The target is a transposase IS200-like domain-containing protein from unclassified Pseudofrankia.

Target sequence: MAGGVWVLIGRADRLLAGSGRPETSVEDYRRVWAAFGRFCDRVGVVEPVPDHIAMFLIDDGADVRALTAWQRFKRRAVTCLFAIDETGVFPGPVRTKKQSGVPAQFAGEFGLRSA

Starting nanobody, numbered sequentially along the chain: QVQLVESGGGLVQAGGSLRLSCAASGLTSRDYLAGWFRQAPGKEREFVAAISVDGITVYADSVKGRFTISRDNSKNTQYLQMNSLKPEDTAVYYCAALQEDEDDPDDFKAYWGQGTQVTVSS

All structures and outcomes here come from a model's predictions, and none has been measured in an experiment.

The first candidate is D31→N/L33→A/V53→S. In the starting nanobody, D31 grazes target D51, L33 rests on target A54 and M55, and V53 lies against D51 with a backbone hydrogen bond. Predicted affinity is higher, making this the reference. A33 still reaches M55, while S53 keeps the backbone bond and adds a side-chain bond to D51. A hydroxyl plausibly suits that carboxylate better than valine does, though the edits share the credit.

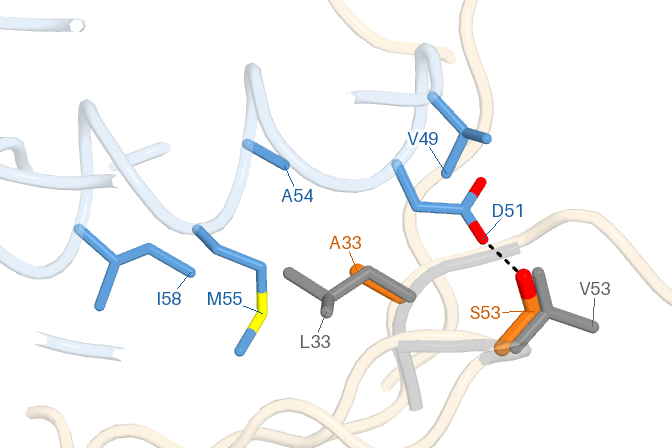
L33→A and V53→S near target D51, A54 and M55, with old side chains gray, new ones orange and target residues blue. In every panel, a dashed line is a polar contact in that particular model; the text counts only contacts that most of the models share.

In A50→T/D106→G/D107→N, the alanine touches target M55, and the CDR3 aspartates form salt bridges with target R76 and R72, respectively. The prediction is essentially level, so the reference stays. T50 keeps M55 and N107 hydrogen-bonds to target R75. Both salt bridges go, as does one from binder E100 to R75, suggesting that these charge pairs are dispensable or offset by new packing elsewhere.

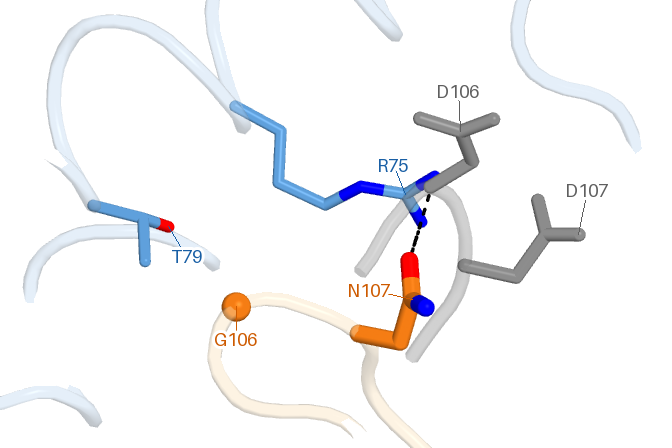
D106→G and D107→N near target R75 and T79, with the old binder laid onto the new pose.

V58→I/K109→S changes a CDR2 valine lying on target F39, M55 and D59, and a lysine with no lasting contact. This candidate comes out ahead in the prediction and becomes the reference. The isoleucine keeps those partners and also reaches the target's own I58, while S109 stays out of contact. Better filling of a hydrophobic patch is the likely reason, but removing the lysine may contribute.

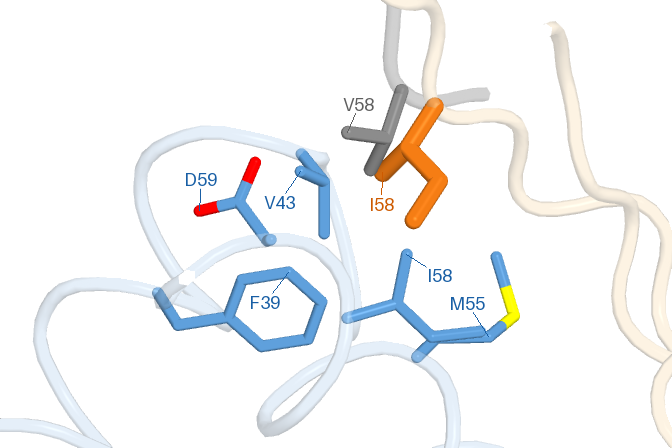
V58→I among target F39, V43, M55, I58 and D59.

Next is N31→K/I56→Q/D107→T. N31 skims target D51, I56 covers target V43, V45, H52 and M55, and the backbone of D107 bonds to target R75. The candidate is inferior by the score. T107 preserves the backbone bond, but K31 finds no stable partner and Q56 retains only V45. A polar amide probably covers this largely greasy surface poorly.

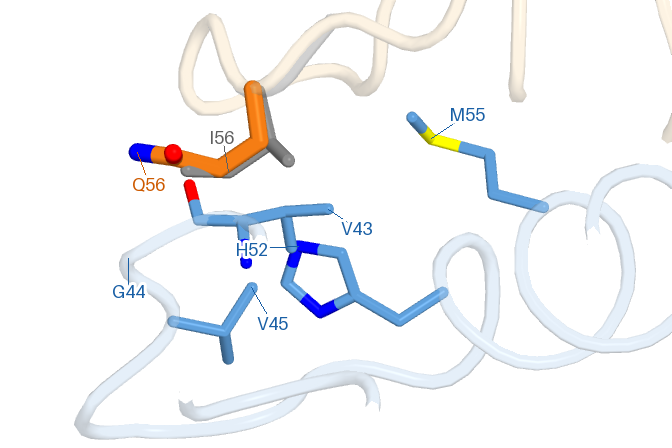
I56→Q beside target V43, V45, H52 and M55.

S52→Y/I56→L/L98→Q alters the serine against target M55, the same isoleucine, and a CDR3 leucine on target A54 and V64. Predicted affinity is much lower. The model cannot place the binder reliably, so there are no new contacts to read. Tyrosine may crowd the serine's site, and glutamine may weaken hydrophobic packing.

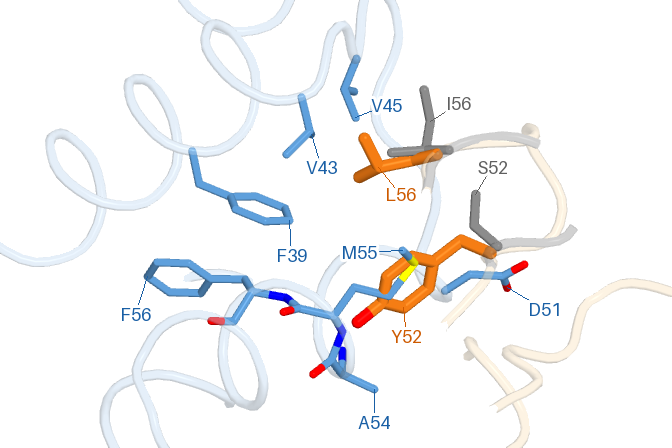
I56→L and S52→Y near target V45, D51 and M55, with the variant laid onto the earlier pose.

With I51→L/T57→S/D107→P, the first two positions only brush target M55 (T57 also V43), while D107 has its backbone bond to R75. The candidate falls behind in the prediction. P107 loses that bond and only skims the target, and binder I56, I58 and L98 lose target H52, F39 and V64, respectively. Proline lacks an amide hydrogen and restricts the loop, which may matter, as may small shifts in CDR2.

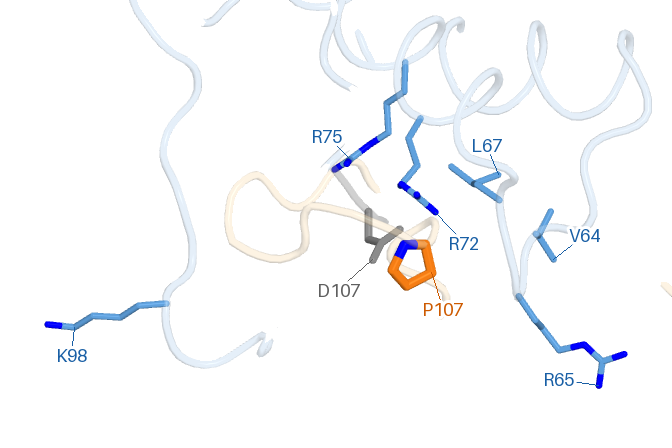
D107→P near target V64, L67 and R75.

N31→D/I56→R/I58→L restores the original aspartate near target D51 and replaces the isoleucines covering the target's V43/V45 and F39/M55 patches. By the score, it is far inferior. R56 bonds to the backbone of target G44 and touches V45, but gives up V43, H52 and M55. L58 misses F39, and D31 has no steady partner. The new hydrogen bond apparently cannot repay the lost packing.

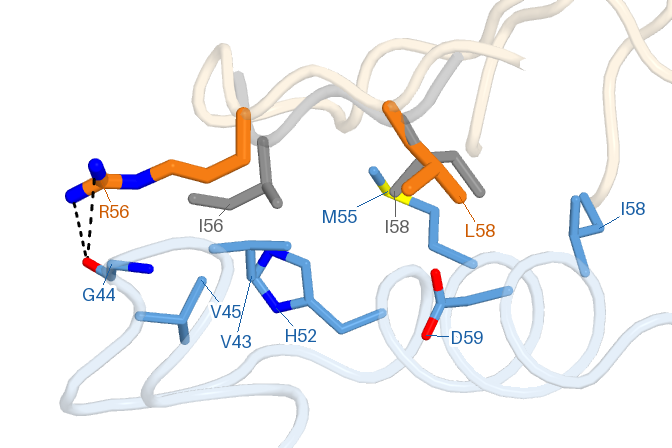
I56→R and I58→L near target G44, V45, M55 and I58.

In I51→L/P105→V/D106→N, I51 is at the edge of target M55, the backbone of P105 bonds to target R75, and D106 contacts R72 and pairs with R76. Predicted affinity is lower. V105 keeps its bond, N106 loses the salt bridge, and binder I56 lets go of H52. Since an earlier candidate shed that bridge at no net cost, the cause may lie in losing proline's rigidity or in I51→L.

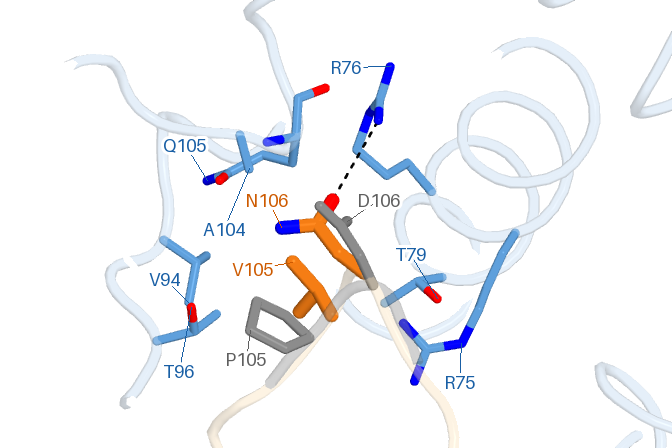
D106→N and P105→V near target R75, R76 and T79.

Y32→A/L98→F/D107→E replaces a tyrosine that grazes target D51, the leucine on A54 and V64, and the aspartate bonded to R75. It comes out far behind in the prediction. F98 trades target A54 for target I58, E107 swaps the backbone bond for a salt bridge with R72, and binder I56 loses M55. The ring at 98 may fit badly, or Y32 may support the binder's loops in ways its slight target contact doesn't show.

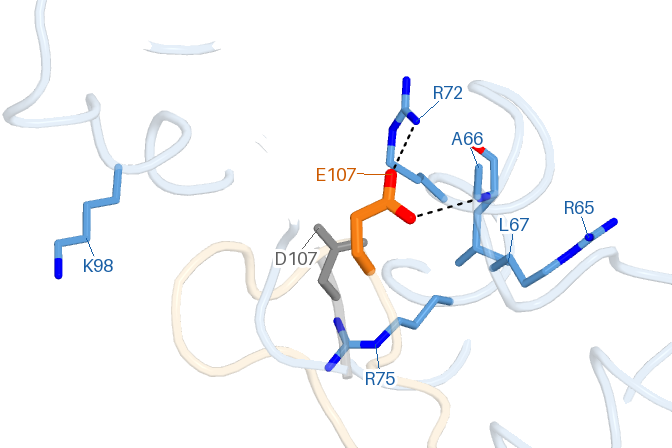
D107→E near target R72 and R75.

For Y32→T/D54→G/D104→S, the old contacts are a light one with target D51, a hydrogen bond to target H52, and glancing ones with target R75 and K98, in that order. Predicted affinity is substantially lower. T32 still grazes D51, but G54 and S104 hold no contact, and binder I56 also loses H52. The missing bond from D54 is the clearest suspect, although Y32 changes too.

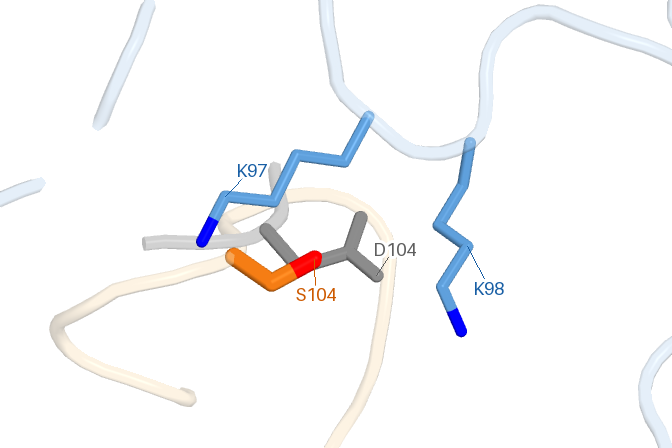
D104→S near target K97 and K98.

I58→N/P105→D/F108→M edits the isoleucine on target F39 and M55, the proline bonded to R75, and a phenylalanine nestled among target I53, A54, L57, L67 and R75. The result is markedly inferior by the score. N58 hydrogen-bonds to target R42 and D59 and touches V43, but leaves F39 and M55. D105 keeps the backbone bond, and M108 retains only A54 and L57. Thinner coverage of both hydrophobic patches probably explains the drop.

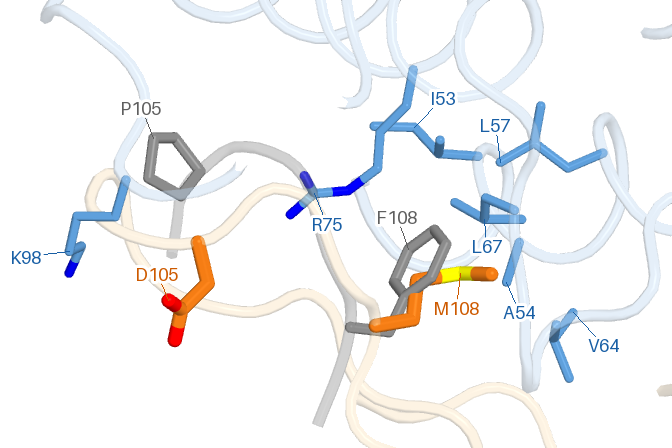
F108→M and P105→D near target I53, A54, L57 and R75.

S52→K/D54→P/F108→E takes away the serine on target M55, the aspartate bonded to H52, and that same ring. The prediction puts it far behind, with no dependable binding geometry. Any edit could be responsible: lysine is long, proline cannot make the aspartate's bond, and glutamate brings charge into a mostly nonpolar site.

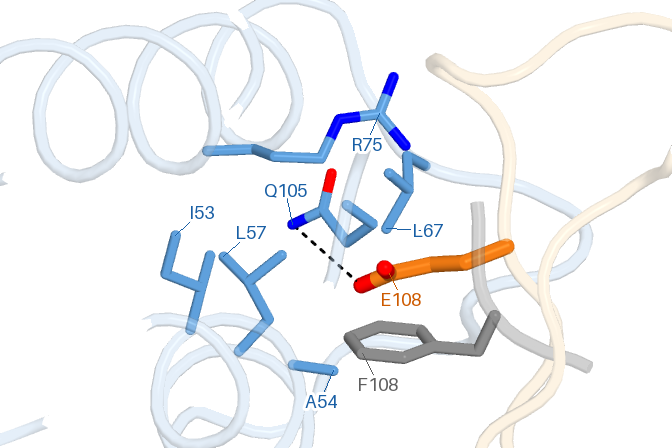
F108→E near target I53, A54, L57 and L67.

In Y32→F/D54→S/D106→S, the outgoing residues respectively skim target D51, bond to H52, and contact R72 and R76. Predicted affinity is far lower. S106 gains a backbone bond to target R75 and touches T79, but S54 hardly reaches H52, binder I56 loses H52 and M55, and the E100 salt bridge breaks. This again suggests that D54 steadies CDR2, with the caveat that Y32 has again changed alongside it.

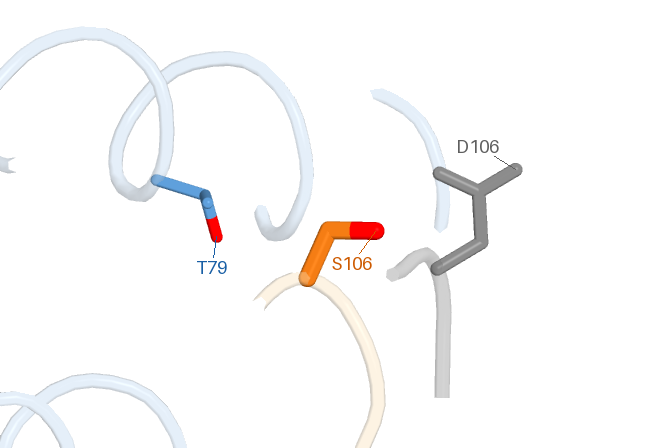
D106→S near target T79, with the old binder laid onto the new pose.

I56→D/D106→N/F108→W changes the isoleucine over target V43 and V45, the aspartate paired with R76, and the ring on I53, A54 and L57. This candidate is greatly inferior by the score, and its placement is too uncertain to interpret. Aspartate is a poor chemical match for the valines, and tryptophan may be too large for the phenylalanine's site.

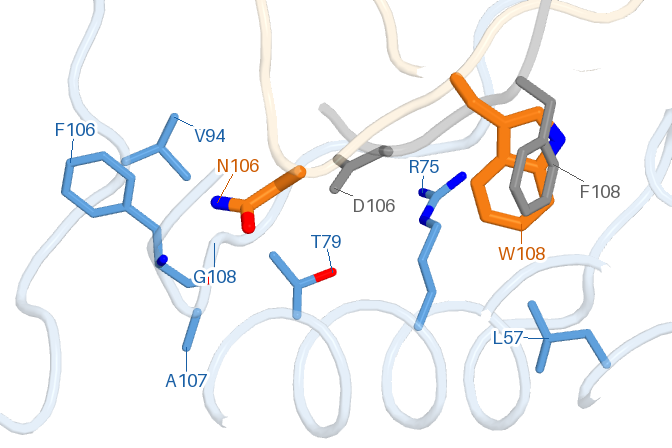
F108→W and D106→N near target L57, R75 and T79.

S52→I/D54→Y is confined to CDR2, where the serine meets target M55 and the aspartate bonds to H52. It lands well behind in the prediction, by a large margin. No trustworthy complex emerges, plausibly because larger side chains crowd this close-fitting loop while its bond to H52 is removed.

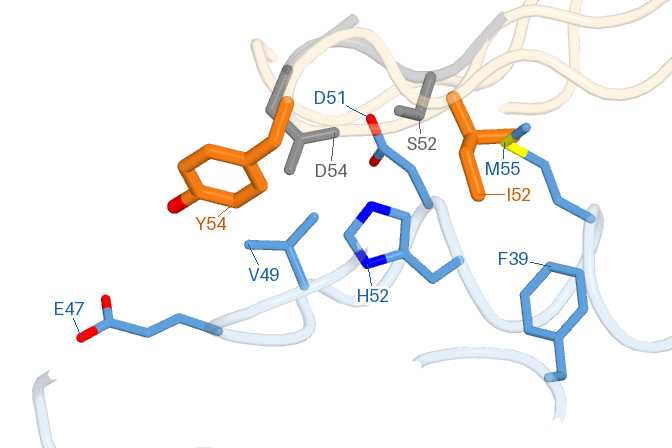
D54→Y and S52→I near target D51, H52 and M55, with the variant laid onto the earlier pose.

E100→P/D106→G/A110→L replaces two acids, salt-bridged to target R75 and R76 respectively, and an alanine without a stable contact. Predicted affinity is higher, and this is the new reference. The pose shifts: P100 settles on target P50 and D51, binder P105 on target P50, I53 and T79, and L110 against R65. G106 makes only light contact, and binder I56 gives up H52 and M55. Nonpolar packing by CDR3 seems to outweigh the lost charge pairs. D106→G also appeared in the level candidate, so it may permit the gain rather than drive it.

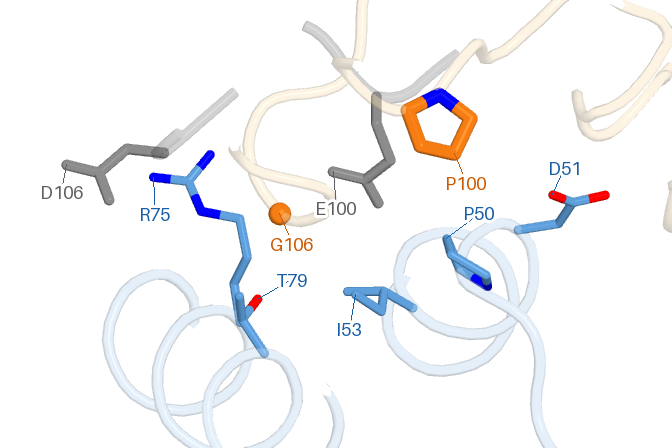
D106→G and E100→P near target P50, D51, I53 and R75, with the old binder laid onto the new pose.

I51→Y/G106→E edits an isoleucine that brushes target M55 and the glycine lying lightly on I53, R75 and T79. Against the updated reference, it is far inferior by the score. E106 pairs with target R76, bonds to R75 and touches T79, while Y51 stays marginal. However, binder P105 loses P50 and I53, F108 loses L57, and D54 approaches the like-charged target D51. The glutamate may pull CDR3 off its packing, or the tyrosine may distort CDR2.

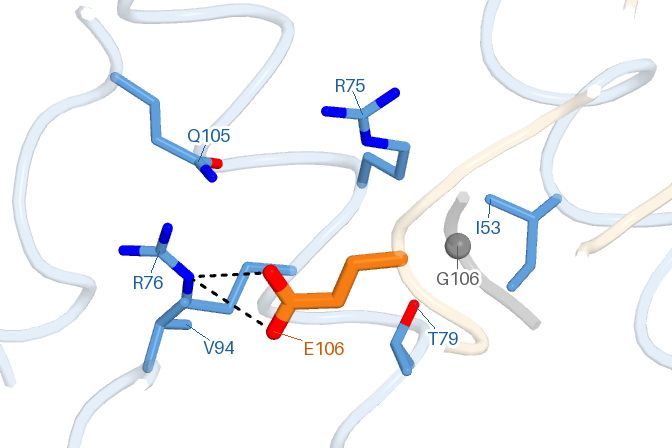
G106→E near target I53, R75, R76 and T79.

I51→V/S52→R/I58→V changes two neighbors of target M55 and returns the isoleucine on F39 and M55 to valine. Predicted affinity is much lower, and the model settles on no reliable arrangement. Valine at 58 was compatible with a defined interface earlier, so the long arginine at 52 is the likelier cause.

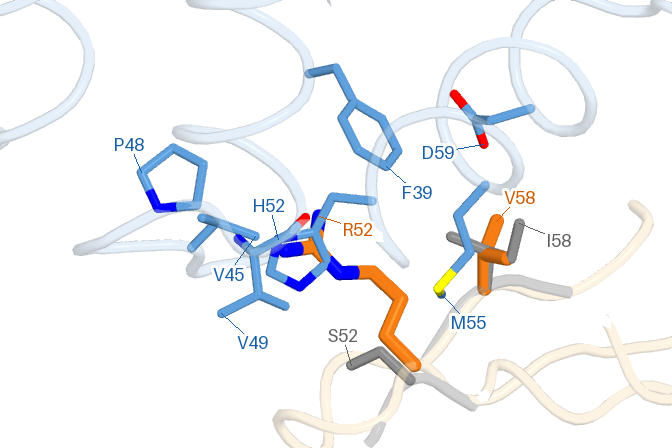
I58→V and S52→R near target F39, H52 and M55, with the variant laid onto the earlier pose.

S52→F/P100→Q/G106→L replaces the serine on target M55, the proline on P50 and D51, and the glycine near R75. It finishes far behind in the prediction, without a credible docked structure. The CDR3 edits may undo its packing, but every enlargement of S52 has ended this way, which points to a lack of room there.

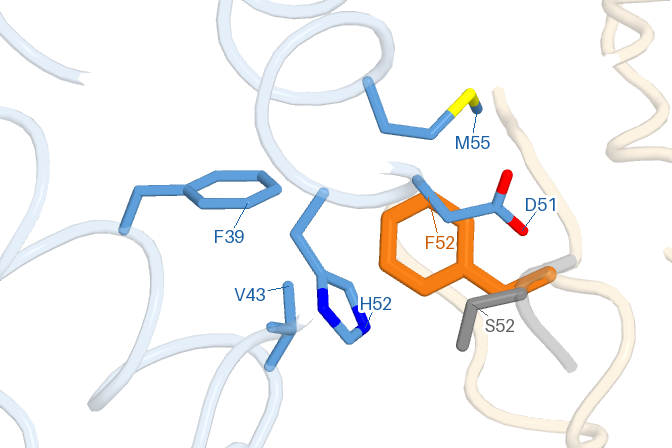
S52→F near target F39, D51, H52 and M55.

The best design carries D31→N/L33→A/V53→S/V58→I/E100→P/D106→G/K109→S/A110→L. It comes out far ahead of the start in the prediction, with a confidently modelled interface.

Final sequence: QVQLVESGGGLVQAGGSLRLSCAASGLTSRNYAAGWFRQAPGKEREFVAAISSDGITIYADSVKGRFTISRDNSKNTQYLQMNSLKPEDTAVYYCAALQPDEDDPGDFSLYWGQGTQVTVSS

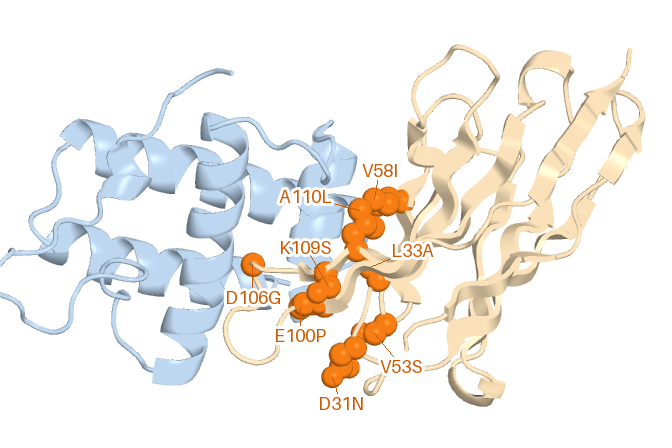
The whole final complex, with the target pale blue, the binder pale orange and side chains that differ from the start as orange spheres.

The predictions favor close hydrophobic coverage of this target, backed by hydrogen bonds to its D51 and H52. In CDR2, that means isoleucine at 56 over target V43 and V45, isoleucine at 58 on target F39, M55 and I58, a small serine at 52, and S53 and D54 to make those bonds. In CDR3, they favor L98 and F108 on the target surface formed by A54, L57 and V64, prolines at 100 and 105 around target P50, glycine at 106, and leucine at 110 against R65. Binder Y32 and I51 are best kept, although their slight contacts don't explain why.

Since edits always came in groups, each preference is an inference. The predictions argue against bulk at 52, replacing D54, polar or charged side chains at 56, 58, 98 and 108, and adding salt bridges to the target's arginines at the expense of packing.